The starting design was a 67-residue minibinder that lay with its second and third helices, and the loop between them, against a ferrous iron transporter FeoA-like domain-containing protein from Bacillota.

Target sequence: MTEQSVTELKTGEKAKVVAIHGHSAASMRKFIVFGLLPGREIEVLQTFPVYVLKIDNTQLALDYEAAFGITVARWQSTQKNKTGL

Starting design: SNKEKTKRILRQLIEIAKENGLDGMASFAEAVLSDVEQEPEDEPGFSLEDIAKLASYVLKYVKGQQQ

Here is the predicted structure of the unmutated complex.
Amino acid sequence: MTEQSVTELKTGEKAKVVAIHGHSAASMRKFIVFGLLPGREIEVLQTFPVYVLKIDNTQLALDYEAAFGITVARWQSTQKNKTGL
Amino acid sequence: SNKEKTKRILRQLIEIAKENGLDGMASFAEAVLSDVEQEPEDEPGFSLEDIAKLASYVLKYVKGQQQ
């Protein structure tokens, strides 16, 4: 499994949140409110000037430092010709 | 107190997450618990409402994994 910071993803890429590290209480509260939590699928909508992540029907803007603390794992790419994502 | 209730709930969520193989979620809840333990009573970073939302997400995730 390749684990990496969400900041290493390109626009349009999807990944599963594995872990969240090094965040303040305020940031962790925001993650709870928006559902940006381990086990959730996210999509990177934007990487500049800030990161914008899509979680279900919700979008959350993060600065680089907040995004850096989010560890994700990417899907194996060969299954996209099935019914799933 | 609300702090003690928050800590009790968080410990339960950590245990539930670990029992269901949700190691990332358990680690997140542990970080929240650590922060709560270090906070002054009069400046909480997390309300019981925040913790209830976290509990809702943990339980939904556990339910979704029972396929």

Nothing here was measured: all structures and effects on binding came from a prediction model's view of the interface.

On binder helix 2, F28 rested in a hydrophobic patch formed by target I20, M28, I32, L37 and P38, with M25 against target P38 and D35 against target A25 and M28. In the binder's loop, F46 covered target A25, M28, R29 and I32, while the G45 backbone hydrogen-bonded to target R29. On helix 3, D50 formed a salt bridge with that same arginine. Binder K53, L54, Y57 and Y61 continued along the target surface from I32 to G39.

The first step was F28R+G45R. Carrying this pair, the binder was predicted to bind far worse than the start, which remained the baseline, the best design so far. No reliable pose emerged, so the new contacts are unknown. Probably a charge in place of F28 suited the hydrophobic patch poorly, and binder R45 may also have repelled target R29.

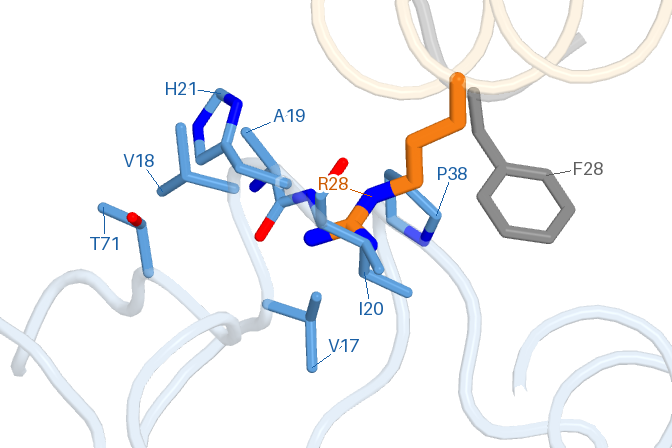
F28R, laid onto the earlier pose near target V18, I20 and P38, with the old side chain gray, the new one orange and target residues blue. Each close-up shows one of several predicted models, with close polar atoms joined by dashes; the text goes by what most predictions agree on, which may be fewer bonds.

What A31F+Y61L did to predicted binding was weaken it. Binder F31 leaned on target M28, which alanine had only grazed, but L61 kept just target G39 and let go of P38. The salt bridge from binder D50 to target R29 also disappeared, and these losses may have outweighed the added packing.

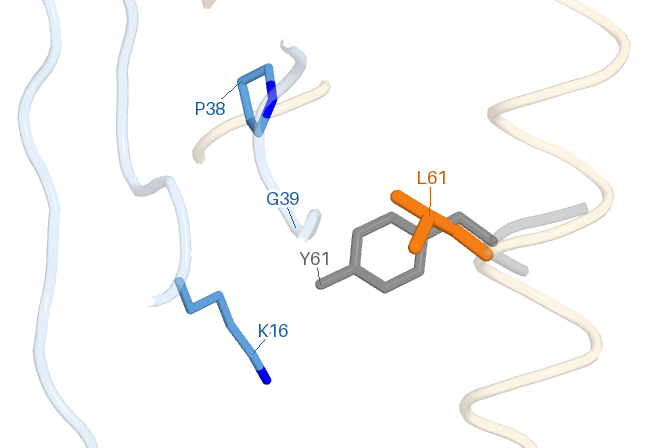
Y61L beside target K16, P38 and G39.

F46Y+Y57K basically reduced computed binding. Binder Y46 no longer reached target I32, perhaps because its hydroxyl fitted that nonpolar surface badly. K57 still lay on target G35 and L37, though with a flexible chain in place of a ring. Elsewhere, binder M25 came off target P38, and binder D35 off target A25.

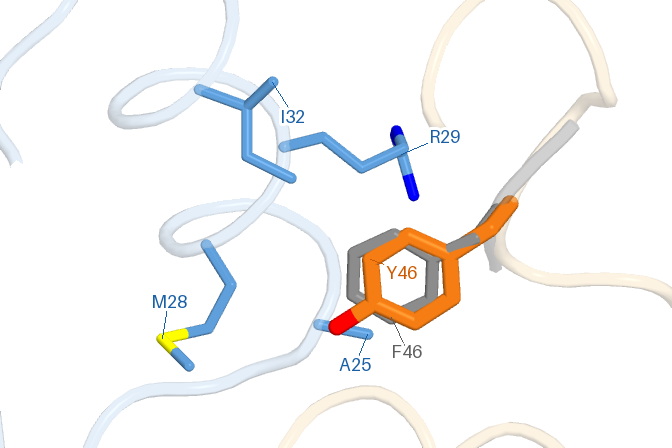
F46Y among target A25, M28, R29 and I32.

With G45W+F46V, the binder was expected to bind worse than the baseline. The tryptophan took over target A25, M28 and R29 but not I32, while V46 made no lasting contact and binder D35 lost target A25. An aromatic ring one place earlier in the loop apparently could not stand in for F46.

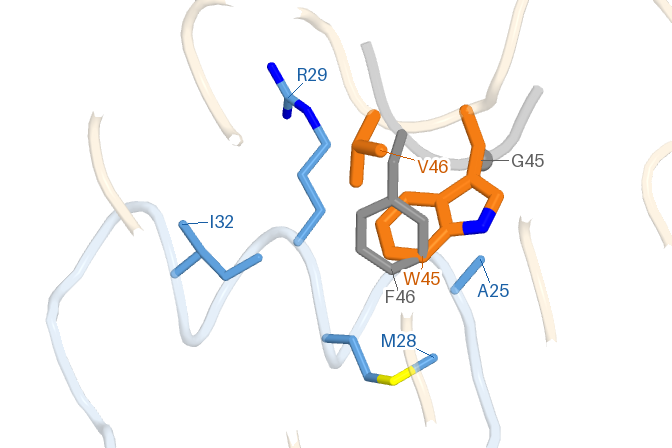
G45W+F46V with target A25, M28, R29 and I32.

The effect of M25W+Y57F on modelled binding was to weaken it greatly. Binder W25 kept target P38, hydrogen-bonded to its backbone and reached L37, while F57 held the same partners as the tyrosine. These contacts do not account for the drop, and either replacement could have caused it.

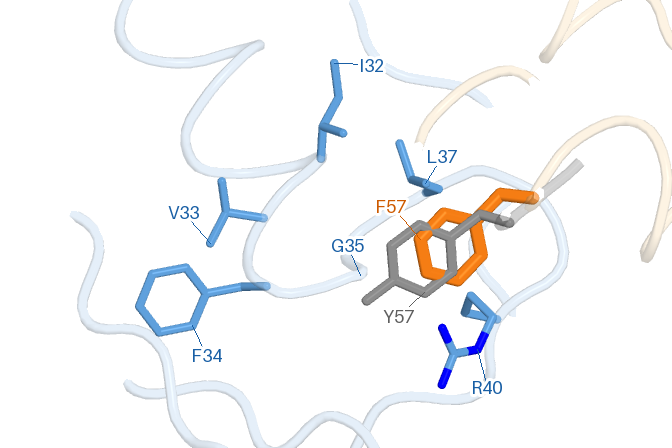
Y57F near target I32, G35, L37 and R40.

What A31Q+D35F did was boost predicted binding, and the pair entered the baseline. Binder Q31 hydrogen-bonded to the backbone of target I20 and lay against M28, where alanine had hardly reached. F35 sat on target S24 and A25, whereas aspartate had met A25 and M28. An amide for the backbone and an uncharged face for the start of the target helix both plausibly helped, but neither was tested alone.

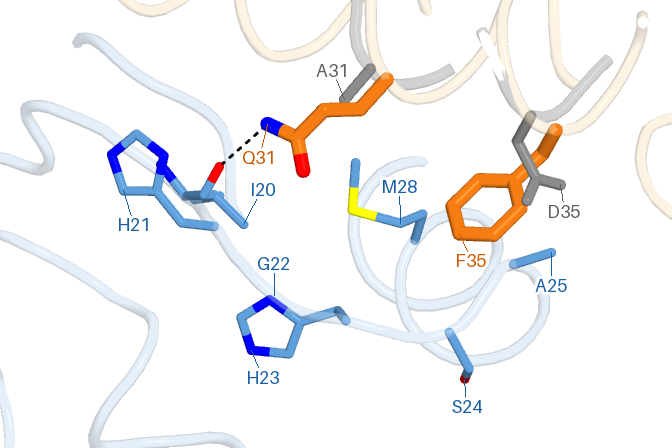
A31Q+D35F alongside target I20, S24, A25 and M28.

Carrying G24I+F35A, the binder was predicted to bind far worse than this new baseline. Binder I24 pressed on target V18 and P38, which glycine had only skimmed. A35 scarcely reached the target, and binder Q31 slipped off target M28. Losing the ring may have been costly, or the isoleucine may have crowded a close approach of helix 2.

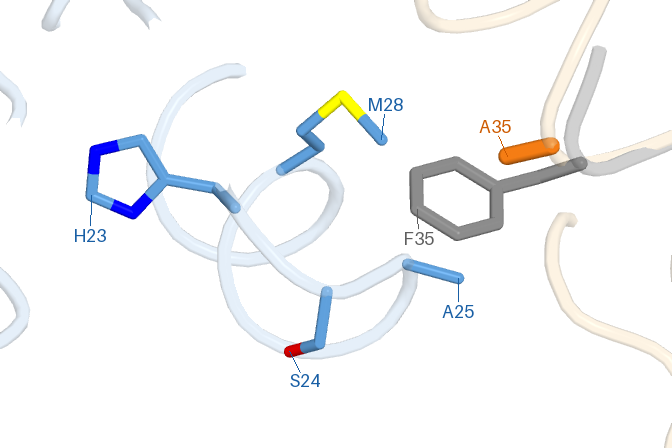
F35A near target S24, A25 and M28.

What F35L+G45V did to computed binding was leave it about as it was, and the baseline stood. Binder L35 lay on target A25 and M28 instead of S24 and A25. V45 settled against target A25 and R29, where the baseline's glycine only brushed R29. Either both replacements were tolerated or their effects offset each other.

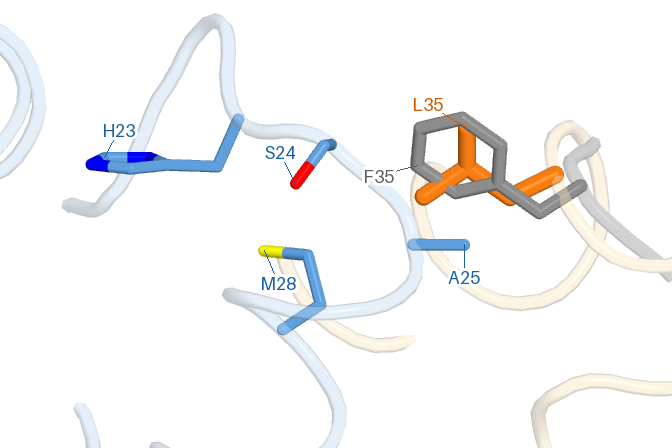
F35L with target H23, S24, A25 and M28.

S27N+F35L basically left predicted binding unchanged and was not kept. Binder N27 grazed target I20 and H21, where serine had made no lasting contact, and L35 again covered target A25 and M28. Binder Y61 gained a hydrogen bond to the backbone of target P38. This second level result suggested that leucine was a workable hydrophobic substitute at binder position 35.

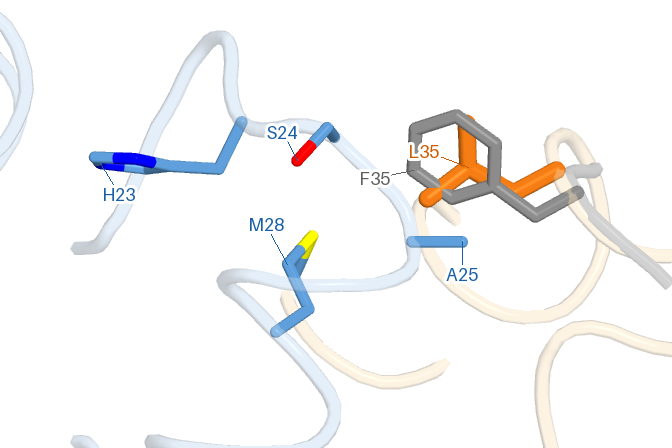
F35L shown against target S24, A25 and M28.

With D50I+Y61N, the binder was expected to bind much like the baseline, which stayed in place. Binder I50 gave up the salt bridge but lay against target R29 and I32, and N61 had only a faint touch on target P38 and G39, where tyrosine had rested on G39. The binder's G45 backbone regained its hydrogen bond to target R29, while K53 lost one to the backbone of target V33. The salt bridge thus seemed dispensable, at least when other contacts took its place.

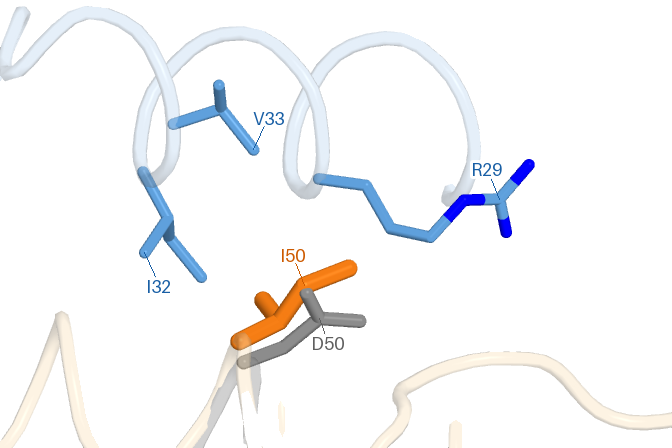
D50I beside target R29, I32 and V33.

The effect of G24F+F35M on modelled binding was to weaken it. Binder F24 added packing on target V18 and P38, and M35 met target G22, S24 and M28 but left A25. Binder F28 lost a contact with target F31. As with isoleucine, bulk at binder position 24 may have shifted helix 2, though position 35 had changed both times.

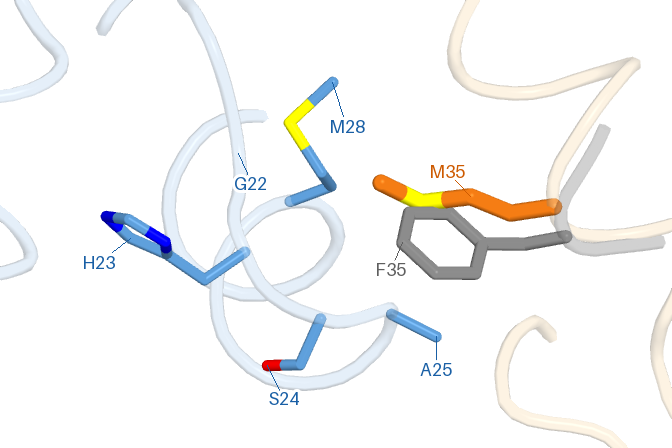
F35M among target G22, S24, A25 and M28.

What Q31Y+F35D did was sharply reduce predicted binding. Binder Y31 kept target M28, but lay on G22 and hydrogen-bonded to that backbone instead of I20's. D35 touched only target M28, giving up S24 and A25. The pair removed both the glutamine's bond and the ring's packing, which probably explains the loss.

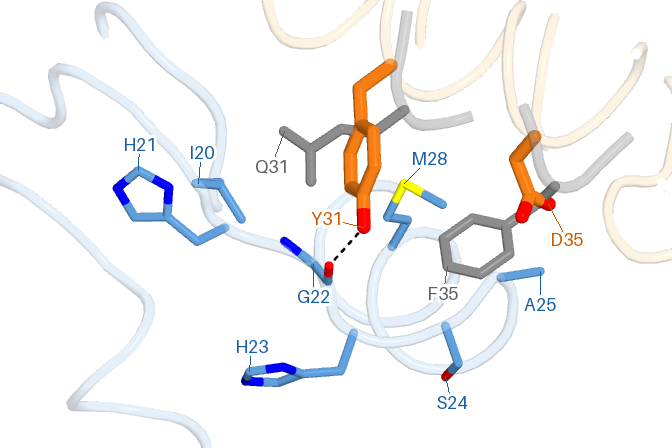
Q31Y+F35D near target I20, G22, S24, A25 and M28.

Carrying G45P+Y57H, the binder was computed to bind like the baseline, and neither replacement was kept. Proline only skimmed target A25 and R29. Binder Y57 had been lying on target G35, L37 and R40, with a hydrogen bond to R40; histidine kept L37 and bonded to the backbone of target I32. Binder F35 gained target M28, and K53 lost its bond to target V33. Another polar ring could apparently do much of the tyrosine's work.

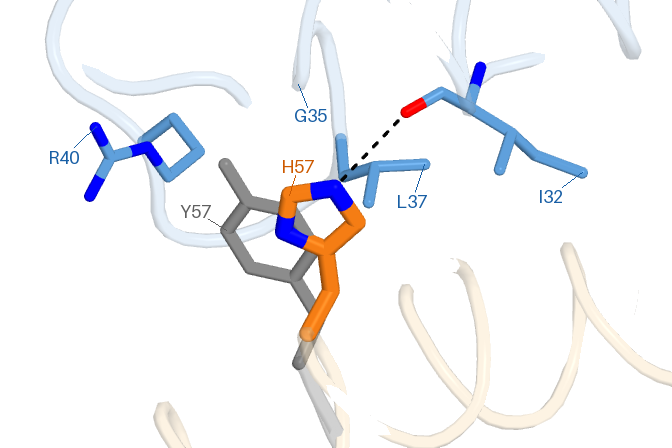
Y57H with target I32, G35, L37 and R40.

What F46D+Y57K did to predicted binding was weaken it severely. The binder could not be placed with confidence, so only the old contacts offer a guide. Both rings had covered nonpolar surface, including target M28, I32 and L37, and charged side chains were presumably poor substitutes there.

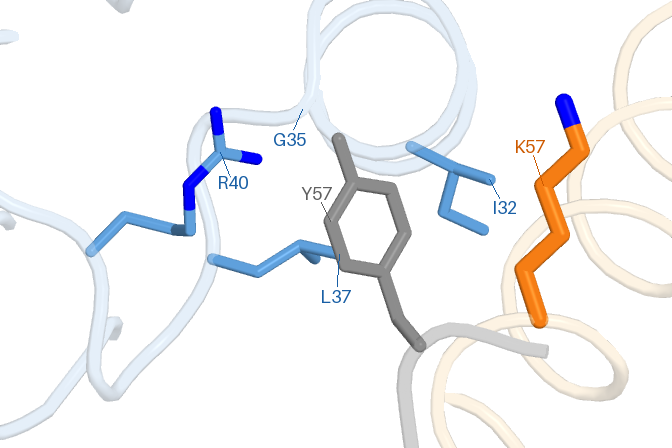
Y57K, laid onto the earlier pose, near target I32, G35, L37 and R40.

F46R+K53R cut modelled binding by a large margin. Binder R46 held none of the phenylalanine's contacts, and R53 only grazed target I32 and V33, without the lysine's backbone hydrogen bond. New contacts from binder Q31 to the target G22 backbone and from F35 to target M28 did not compensate. A positive charge at binder position 46 may have been repelled by target R29.

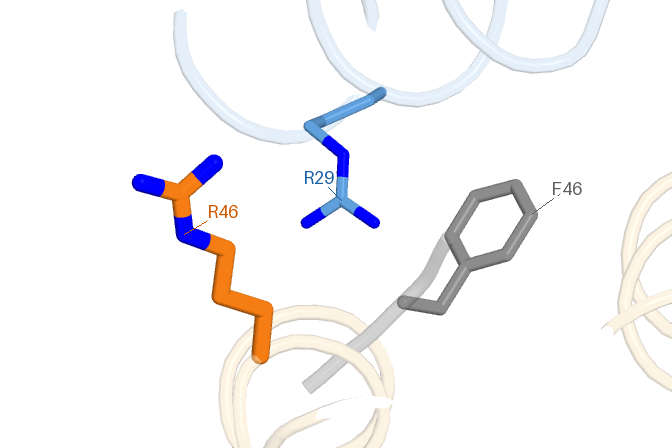
F46R and target R29, with the old binder laid onto the new pose.

With Q31M+F35R, the binder was predicted to bind worse than the baseline. Methionine lay on target I20 and M28 but could not supply the glutamine's hydrogen bond. Binder R35 left target S24 and A25 for M28 and a bond to the H23 backbone. Binder G45 recovered its bond to target R29, while F28 lost target F31. The new polar contacts seemed to be worth less than what they displaced.

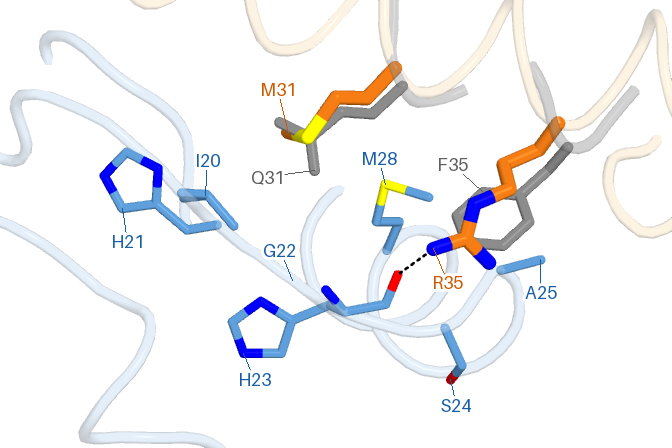
Q31M+F35R beside target I20, H23, S24, A25 and M28.

The effect of M25Y+K53W on computed binding was to weaken it greatly. Binder Y25 hardly met target P38, where methionine had packed, and W53 was similarly loose against target I32 and V33, losing the lysine's hydrogen bond. Binder F35 gained target M28, but the D50 salt bridge broke. The larger rings may have been too bulky to seat at these sites.

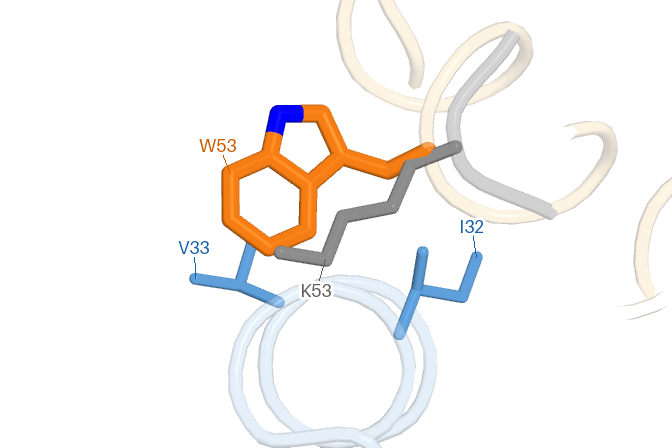
K53W next to target I32 and V33.

What G45V+G64K did was boost predicted binding, and both replacements joined the baseline. Binder V45 again rested on target A25 and R29, giving the loop a small hydrophobic contact that glycine lacked. Binder position 64 had no lasting target contact before or after, although lysine favors a helix more than glycine does and may have steadied helix 3. Valine had brought no net gain alongside F35L, so the credit could not be assigned to it alone.

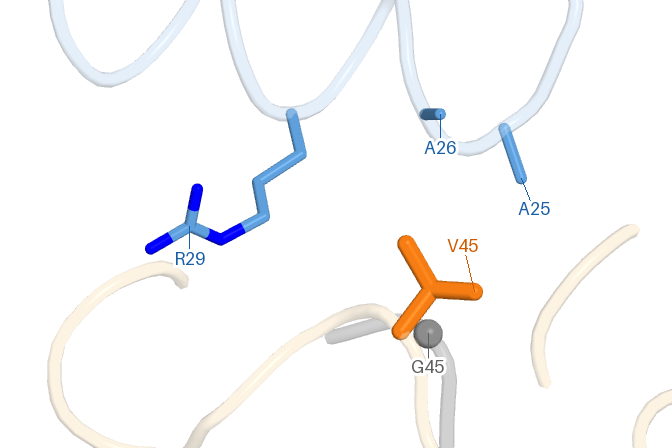
G45V with target A25, A26 and R29.

Carrying K53R+Y61L, the binder was predicted to bind better than that baseline, and the pair was kept. Binder R53 stayed on target I32 but gave up the packing and hydrogen bond at V33. L61 only brushed target P38, where tyrosine had rested on G39. These thinner contacts do not explain the gain. Each replacement had earlier appeared in a losing pair, which shows how little a pair's result says about one member.

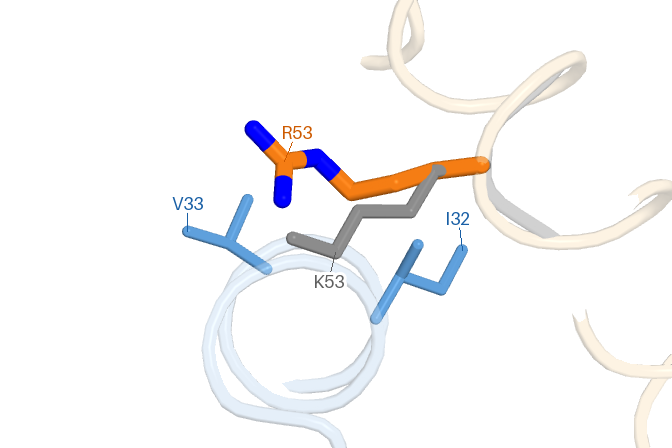
K53R beside target I32 and V33.

That variant was the best overall, with far better predicted binding than the start and a confidently modelled interface. It carried A31Q+D35F+G45V+K53R+Y61L+G64K.

Final design: SNKEKTKRILRQLIEIAKENGLDGMASFAEQVLSFVEQEPEDEPVFSLEDIARLASYVLKLVKKQQQ

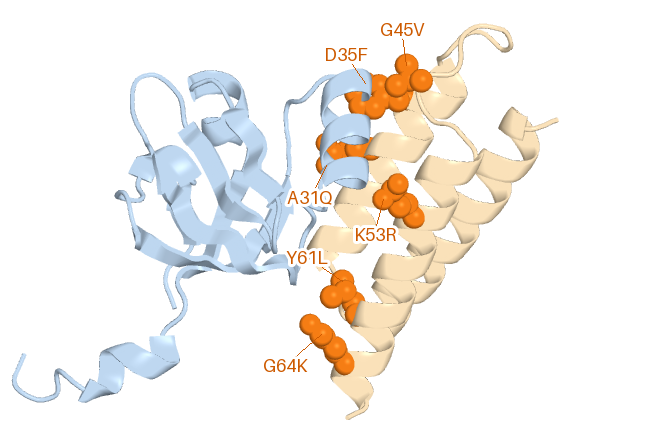
The whole final complex, with the target pale blue, the binder pale orange and side chains that differ from the start as orange spheres.

For this target, the predictions favored a hydrophobic center made of binder F28, F46 and L54, covering target M28, I32, L37 and their neighbors, with binder M25 on target P38. Every pair that replaced F28 or F46 fared worse. Around that center, they favored a glutamine at binder position 31 to bond with the target I20 backbone, phenylalanine or leucine at 35 over target A25, and a compact residue such as valine at 45. Binder position 57 did best with a ring able to hydrogen-bond, either tyrosine or histidine. The rest of helix 3 was more forgiving: position 50 could meet target R29 by salt bridge or by packing, 53 took lysine or arginine, and 61 did not need a ring.

The predictions disfavored charged side chains at binder positions 28, 46 and 57, bulk at 24, and aromatic rings at 25, 31 and 53. All of those warnings came from paired replacements, so they are best read as tendencies.